# Editing a minibinder against an actinomycete carrier domain-containing protein

A methionine stood at the centre of the site on the target, a carrier domain-containing protein from Actinomycetes. Its flexible, nonpolar side chain projected from a helix, with a serine and a leucine to one side and acidic residues and a loop to the other.

Target sequence: MNDERRRLADLVVAATDGEISLEDALAAEVPFSALGMTSLGIMRLIDAIEDDFGIELDLTAEVPVALTQTVDSIAVYLAEVSAAGR

Starting binder, 71 residues: PPGSTRAAIERLGRLVVNHLRNVGPDLLDPERIDLDVVDRRVRRIARRNPRLRGVPVRAAREAFEAAVRAL

The predicted pose of the binder on its target:
Amino acid sequence: MNDERRRLADLVVAATDGEISLEDALAAEVPFSALGMTSLGIMRLIDAIEDDFGIELDLTAEVPVALTQTVDSIAVYLAEVSAAGR
Amino acid sequence: PPGSTRAAIERLGRLVVNHLRNVGPDLLDPERIDLDVVDRRVRRIARRNPRLRGVPVRAAREAFEAAVRAL
Repeated sequence: MNDERRRLADLVVAATDGEISLEDALAAEVPFSALGMTSLGIMRLIDAIEDDFGIELDLTAEVPVALTQTVDSIAVYLAEVSAAGR
Repeated sequence: PPGSTRAAIERLGRLVVNHLRNVGPDLLDPERIDLDVVDRRVRRIARRNPRLRGVPVRAAREAFEAAVRAL
């Protein structure tokens, strides 16, 4: 459903203080870095995803690549985590 | 055994360095790093690590800064 995509795109906009527009976040087929997202933006996005979706990443490990690419790749990651339970 | 608080402070500082490096090594640039960002990282990592929950944020931030200087 489009609600999850919209939630994720809103988090991208917030993580970048609006430097990436909602339209670009929804439409993007290129990695966030190609849209100008910095490492700080990625860190903020990860925090926002953890808080909004109630997941806990292992912060001592490398960031899952899927969380740094696109709204769609994040959605796939979240679906996989949900299927594993909790 | 050594004071667990000192060891915990140093460990938390190193974990924050490693986390920022894993997200993007540019986050360790002193000209770009915001201490509020560091404090949020300290709190988030400590929350998930029971042995680190008692570490004062200020102490962990200082340990982080020392670890960055040692890079």

The binder's Val23, Val37 and Arg41 surrounded this methionine, Met43. Its second helix presented arginines to the target's acids, while its His19 met the target loop at Leu59.

All structures and binding outcomes here were computed, and none was measured. Each variant was made from, and compared with, the baseline, meaning the best design up to that point.

## Arg41Gln and Arg48Val

With Arg41Gln and Arg48Val, predicted affinity was far lower. Binder Arg41 had formed a salt bridge with target Asp47, and Arg48 another with Glu50. Neutral replacements cannot form ion pairs, which may explain the loss, although the variant could not be placed reliably on the target.

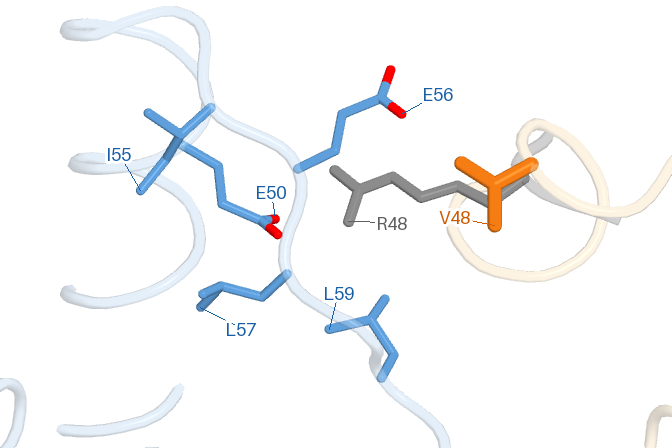
Arg48Val overlaid on the baseline pose near target Glu50, Glu56 and Leu57, with the old side chain gray, the new one orange and target residues blue. Here and below, any dashes link polar atoms that lie close in one sampled model; the text counts only contacts that most of the models share.

## Val23His, Arg44Phe and Arg48Lys

Val23His, Arg44Phe and Arg48Lys made predicted binding much weaker. Binder Arg44 had paired with target Asp47, Glu50 and Asp51, and Val23 had rested against Ile42 and Met43. No dependable pose emerged. Lysine conserved one charge, but phenylalanine removed another and histidine brought polarity to a nonpolar patch.

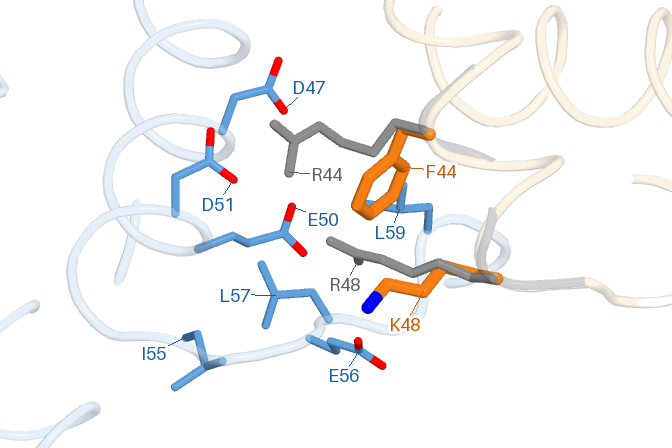
Arg44Phe and Arg48Lys overlaid on the baseline pose beside target Asp47, Glu50, Asp51 and Glu56.

## Leu20Ile, Arg41Gln and Arg44Leu

The modelled interaction became far weaker after Leu20Ile, Arg41Gln and Arg44Leu. Binder Leu20 had only grazed target Met43, whereas both arginines had paired with Asp47. Lost charge pairing was a plausible cause, though the new geometry was uncertain.

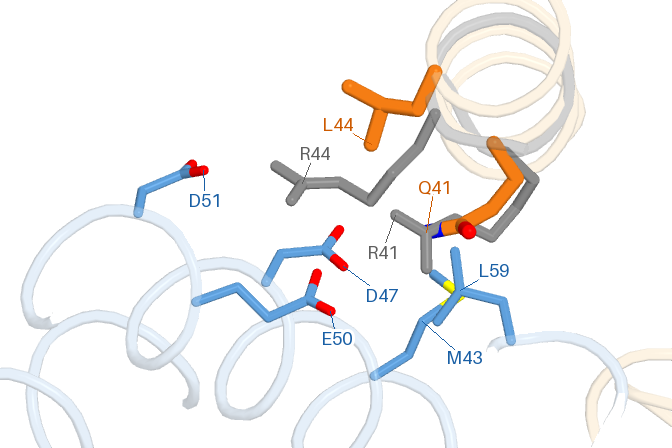
Arg44Leu and Arg41Gln superimposed on the baseline pose, with target Met43, Asp47, Glu50 and Asp51.

## Asn22Gly, Gly24Ser and Arg48Leu

Asn22Gly, Gly24Ser and Arg48Leu gave much lower predicted affinity and no trustworthy pose. Binder positions 22 and 24 had made only glancing contacts, but adding or removing glycine can alter backbone preferences. Leucine also could not replace Arg48's salt bridge to target Glu50.

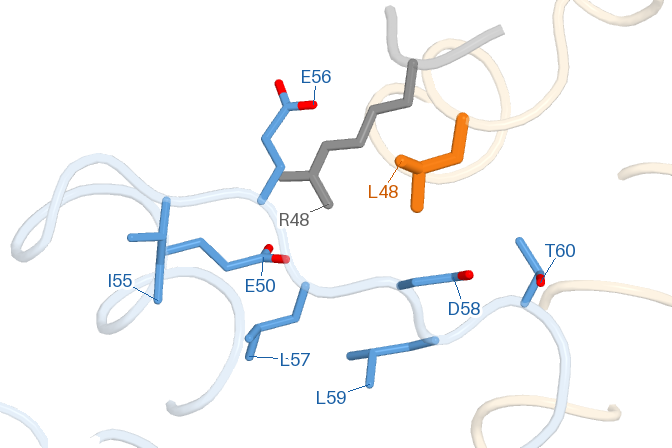
Arg48Leu with target Glu50 and the loop from Ile55 to Thr60.

## Asp26Ser and Leu27Gln

Predicted binding was far weaker with Asp26Ser and Leu27Gln. In the binder's loop, Asp26 had hydrogen-bonded to target Ser39, and Leu27 had lain against Ser39 and Leu40. Serine's shorter reach and glutamine's polarity may have undone this fit, but the new contacts were unresolved.

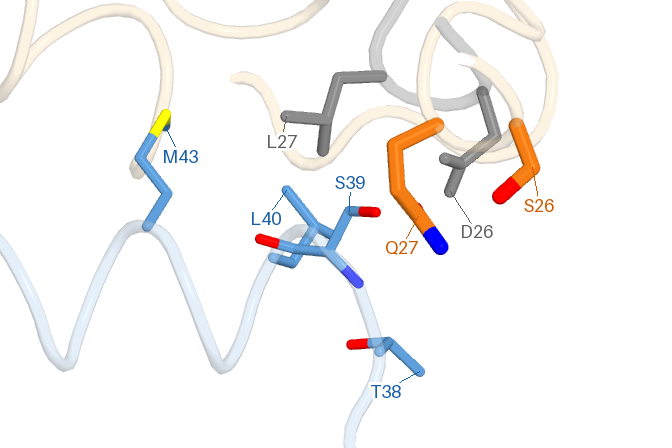
Leu27Gln and Asp26Ser beside target Thr38, Ser39, Leu40 and Met43.

## Leu15Lys and Gly24Val

Leu15Lys and Gly24Val greatly weakened the modelled interaction and left the pose uncertain. The original residues had merely brushed target Thr60 and Ser39, respectively, so contacts did not explain the result. Valine may have resisted a turn that glycine allowed.

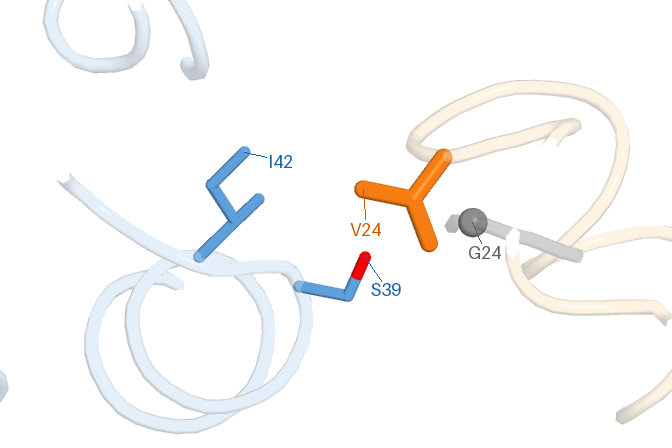
Gly24Val near target Ser39 and Ile42.

## Val37Tyr and Arg41His

For Val37Tyr with Arg41His, predicted affinity was much lower. Both original residues had touched target Met43, and Arg41 had also paired with Asp47. No reliable pose was found, but tyrosine could have crowded the methionine, and the shorter, mostly neutral histidine is a poor partner for an acid.

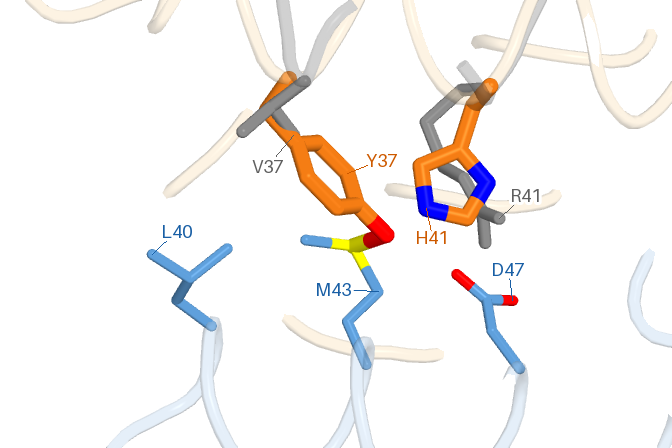
Val37Tyr and Arg41His with target Leu40, Met43 and Asp47.

## Leu27Ile and Ile45Trp

Leu27Ile and Ile45Trp left predicted binding far weaker and the binder's placement in doubt. Binder Leu27 had contacted target Ser39 and Leu40, and Ile45 had met Leu59. Both replacements were hydrophobic, suggesting a problem of branching or bulk.

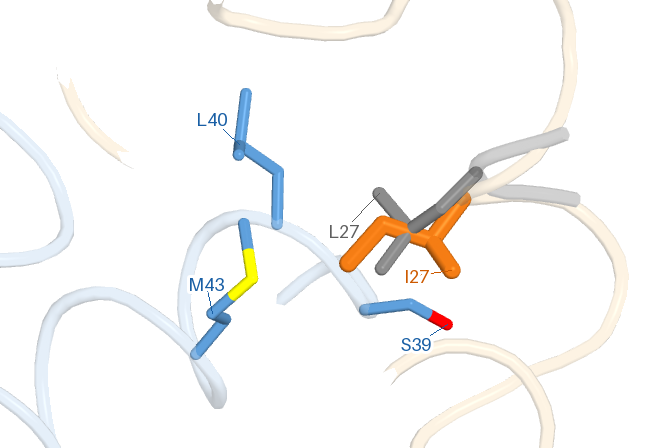
Leu27Ile beside target Ser39, Leu40 and Met43.

## Asn18Asp and Ala59Glu

With Asn18Asp and Ala59Glu, predicted affinity was higher, and this variant became the baseline. Binder Asp18 settled against target Thr60, where asparagine had made no lasting contact. Binder position 59, in the third helix, had no steady target contact before or after, and Arg48 lost its hydrogen bond to the target's Leu57 backbone. The Thr60 contact may have helped, but neither edit was tested alone.

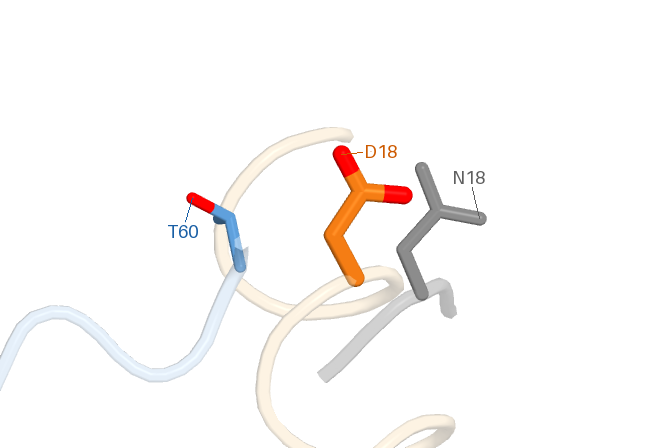
Asn18Asp beside target Thr60.

## His19Arg and Asn22Gly

His19Arg and Asn22Gly made the modelled interaction far weaker. In the new baseline, binder His19 lay against target Asp58, Leu59 and Thr60, while Asn22 hydrogen-bonded to the backbone of the latter two. Arginine kept only the Leu59 contact, and glycine just skimmed Ala61, Glu62 and Val63. The binder had probably loosened its hold on the target loop.

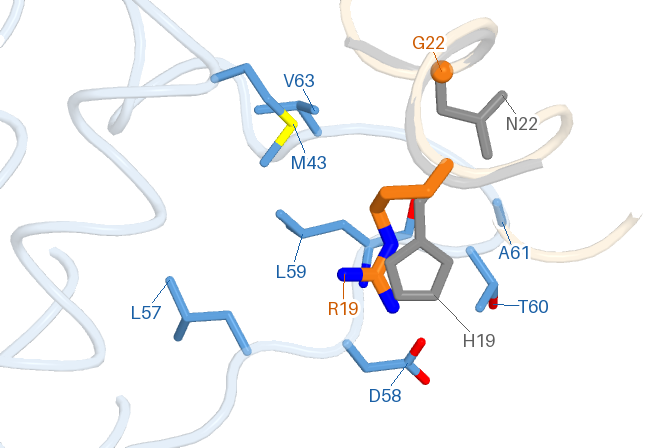
His19Arg and Asn22Gly with target loop residues including Asp58, Leu59, Thr60 and Ala61.

## Val23Ala and Leu27Phe

Much weaker predicted binding followed Val23Ala and Leu27Phe. Between them, binder Val23 and Leu27 had covered target Ser39, Leu40, Ile42 and Met43. Shrinking one and enlarging the other may have spoiled that fit, though there was no reliable pose to show it.

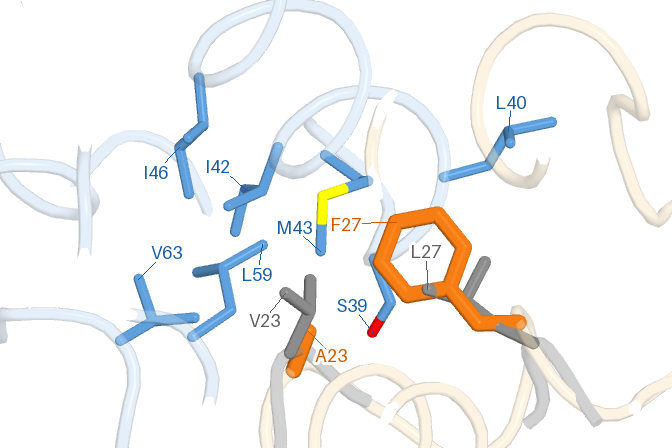
Leu27Phe and Val23Ala near target Ser39, Leu40, Ile42 and Met43.

## His19Trp, Asp34Tyr and Arg41Trp

His19Trp, Asp34Tyr and Arg41Trp lowered predicted affinity sharply, with no clear binding arrangement. Binder Asp34 had paired with the target's Arg44, and binder Arg41 with Asp47 and Glu50. Aromatic rings could not preserve those salt bridges, and tryptophan may have been too large for His19's place against the target loop.

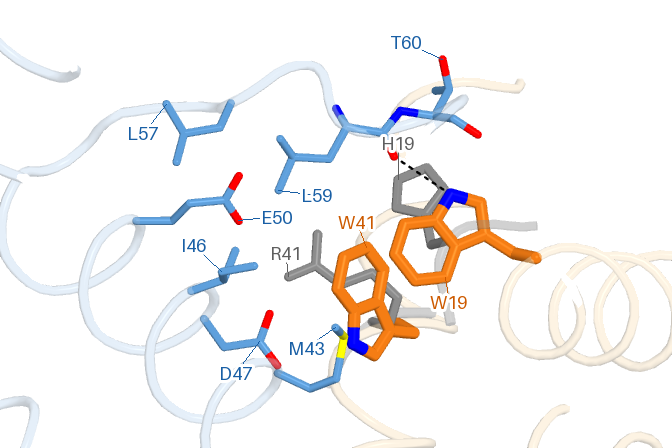
His19Trp and Arg41Trp with target Met43, Asp47, Glu50, Leu59 and Thr60.

## Asp18Asn and Leu27Ser

After Asp18Asn and Leu27Ser, the modelled interaction was much weaker and its geometry uncertain. The first edit reverted the binder residue that had gained contact with target Thr60. The second put a small polar group where leucine had covered Ser39, Leu40 and Met43. Either could have contributed.

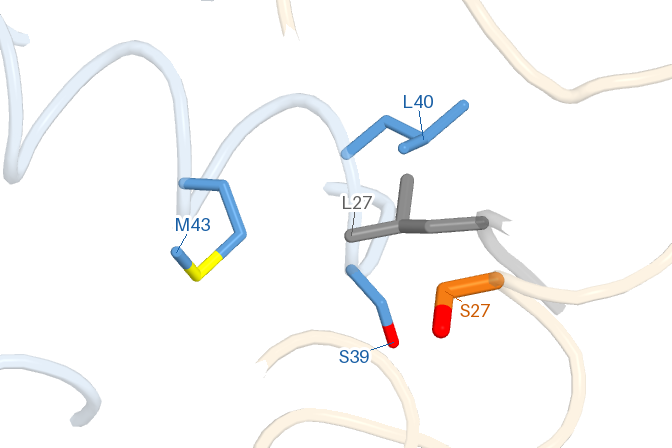
Leu27Ser near target Ser39, Leu40 and Met43.

## Gly3Pro, Leu15Asn and His19Glu

Gly3Pro, Leu15Asn and His19Glu made predicted binding stronger, and all three joined the baseline. Binder Asn15 rested against target Thr60, which leucine had only grazed. Glu19 touched Leu59 and Thr60 and hydrogen-bonded to the Leu59 backbone, despite sitting near the like charge of target Asp58. Binder Arg41 regained contact with Met43, while position 3 still made no steady contact. A carboxylate is a good acceptor for a backbone amide, so a better fit to the loop was plausible, but no edit could be credited separately.

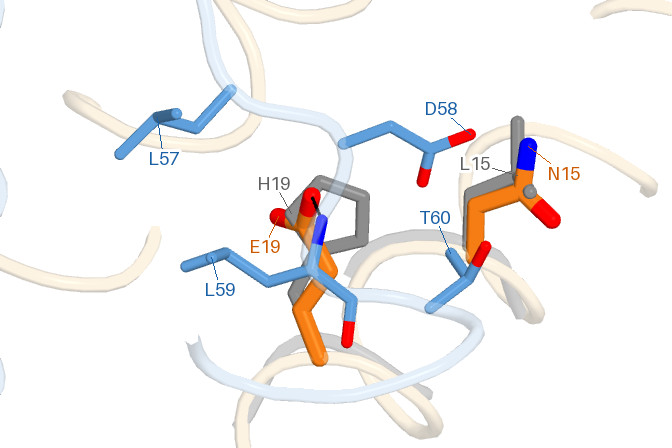
His19Glu and Leu15Asn beside target Leu57, Asp58, Leu59 and Thr60.

## Asp34Tyr and Arg41Gln

Predicted affinity was far lower with Asp34Tyr and Arg41Gln. Binder Asp34 had touched target Leu40, while Arg41 had lain against Met43 and paired with Asp47 and Glu50. The pose was unresolved, but glutamine probably could not match arginine's combination of reach and charge.

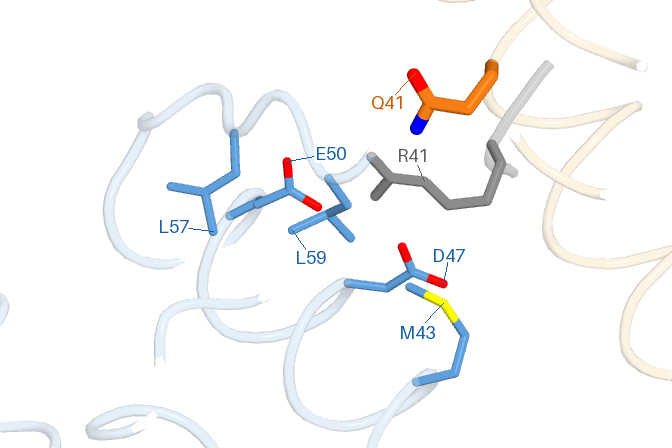
Arg41Gln overlaid on the baseline pose near target Met43, Asp47 and Glu50.

## Leu27Ile, Arg44Ile and Arg47Glu

Leu27Ile, Arg44Ile and Arg47Glu produced a much weaker modelled interaction. Binder Ile27 kept leucine's partners, but Ile44 lost the salt bridges to target Glu50 and Asp51, and Glu47 lost the one to Glu56. New contacts from binder Val23 and Val37 did not compensate, pointing to charge pairing as the likelier cause.

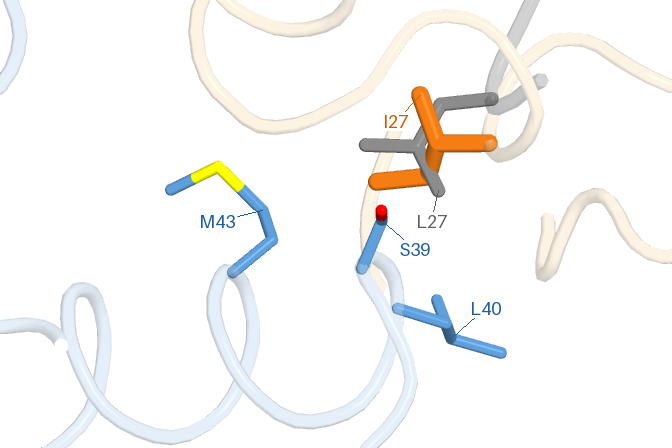
Leu27Ile with target Ser39, Leu40 and Met43.

## Val23Phe and Asp26Ile

With Val23Phe and Asp26Ile, predicted binding was far weaker. Binder Phe23 kept valine's partners, also reached target Ile46, Leu59 and Val63, and hydrogen-bonded to Ser39 through its backbone. However, Ile26 lost aspartate's hydrogen bond to Ser39, and binder Asn15 lost its contact with Thr60. The wider nonpolar contact apparently did not offset these changes.

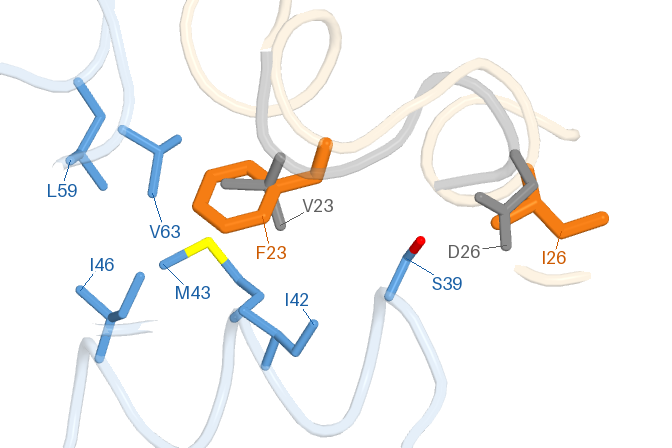
Val23Phe and Asp26Ile among target Ser39, Ile42, Met43, Ile46, Leu59 and Val63.

## Leu20Asn, Arg47Gly and Arg48Val

Leu20Asn, Arg47Gly and Arg48Val gave much lower predicted affinity, without a dependable pose. Binder Leu20 had rested on target Met43, Arg47 had paired with Glu56, and Arg48 had again been hydrogen-bonding to the Leu57 backbone. The replacements seemed poorly suited to these roles, and glycine may also have destabilized the helix.

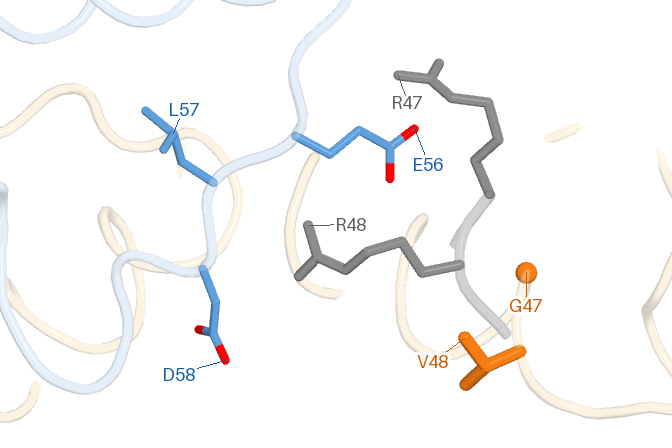
Arg48Val and Arg47Gly superimposed on the baseline pose beside target Glu56, Leu57 and Asp58.

## The final design and the target's preferences

The best design carried Gly3Pro, Leu15Asn, Asn18Asp, His19Glu and Ala59Glu. Its predicted affinity was far higher than that of the start, and its interface was modelled with confidence.

Final sequence: PPPSTRAAIERLGRNVVDELRNVGPDLLDPERIDLDVVDRRVRRIARRNPRLRGVPVREAREAFEAAVRAL

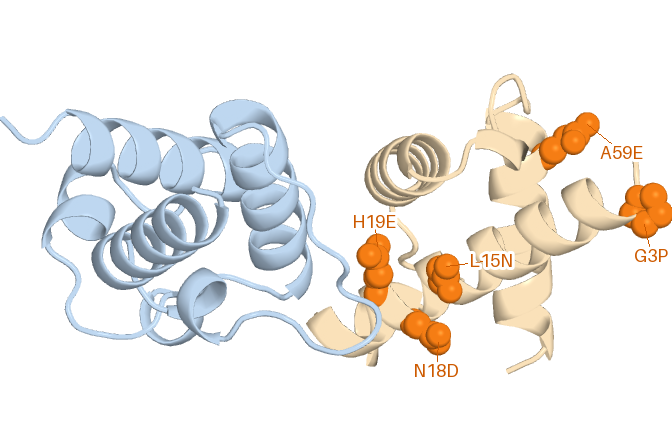
The final complex, with the target pale blue, the binder pale orange and side chains that differ from the start as orange spheres.

Because edits always came in groups, preferences at single positions remain inferences. Around target Met43, the predictions favored medium-sized aliphatic side chains at binder positions 20, 23 and 27, flanked by Asp26 as a hydrogen-bond acceptor for target Ser39. Opposite target Asp47, Glu50, Asp51 and Glu56, they favored long, positive arginines at 41, 44, 47 and 48. Along the target loop they favored polar residues, with Asn15 and Asp18 against Thr60, and Glu19 and Asn22 bonding to the backbone.

The predictions disfavored combinations that neutralized or reversed those arginines, put polar groups in the aliphatic patch, replaced Gly24 or brought bulky aromatic rings into the interface.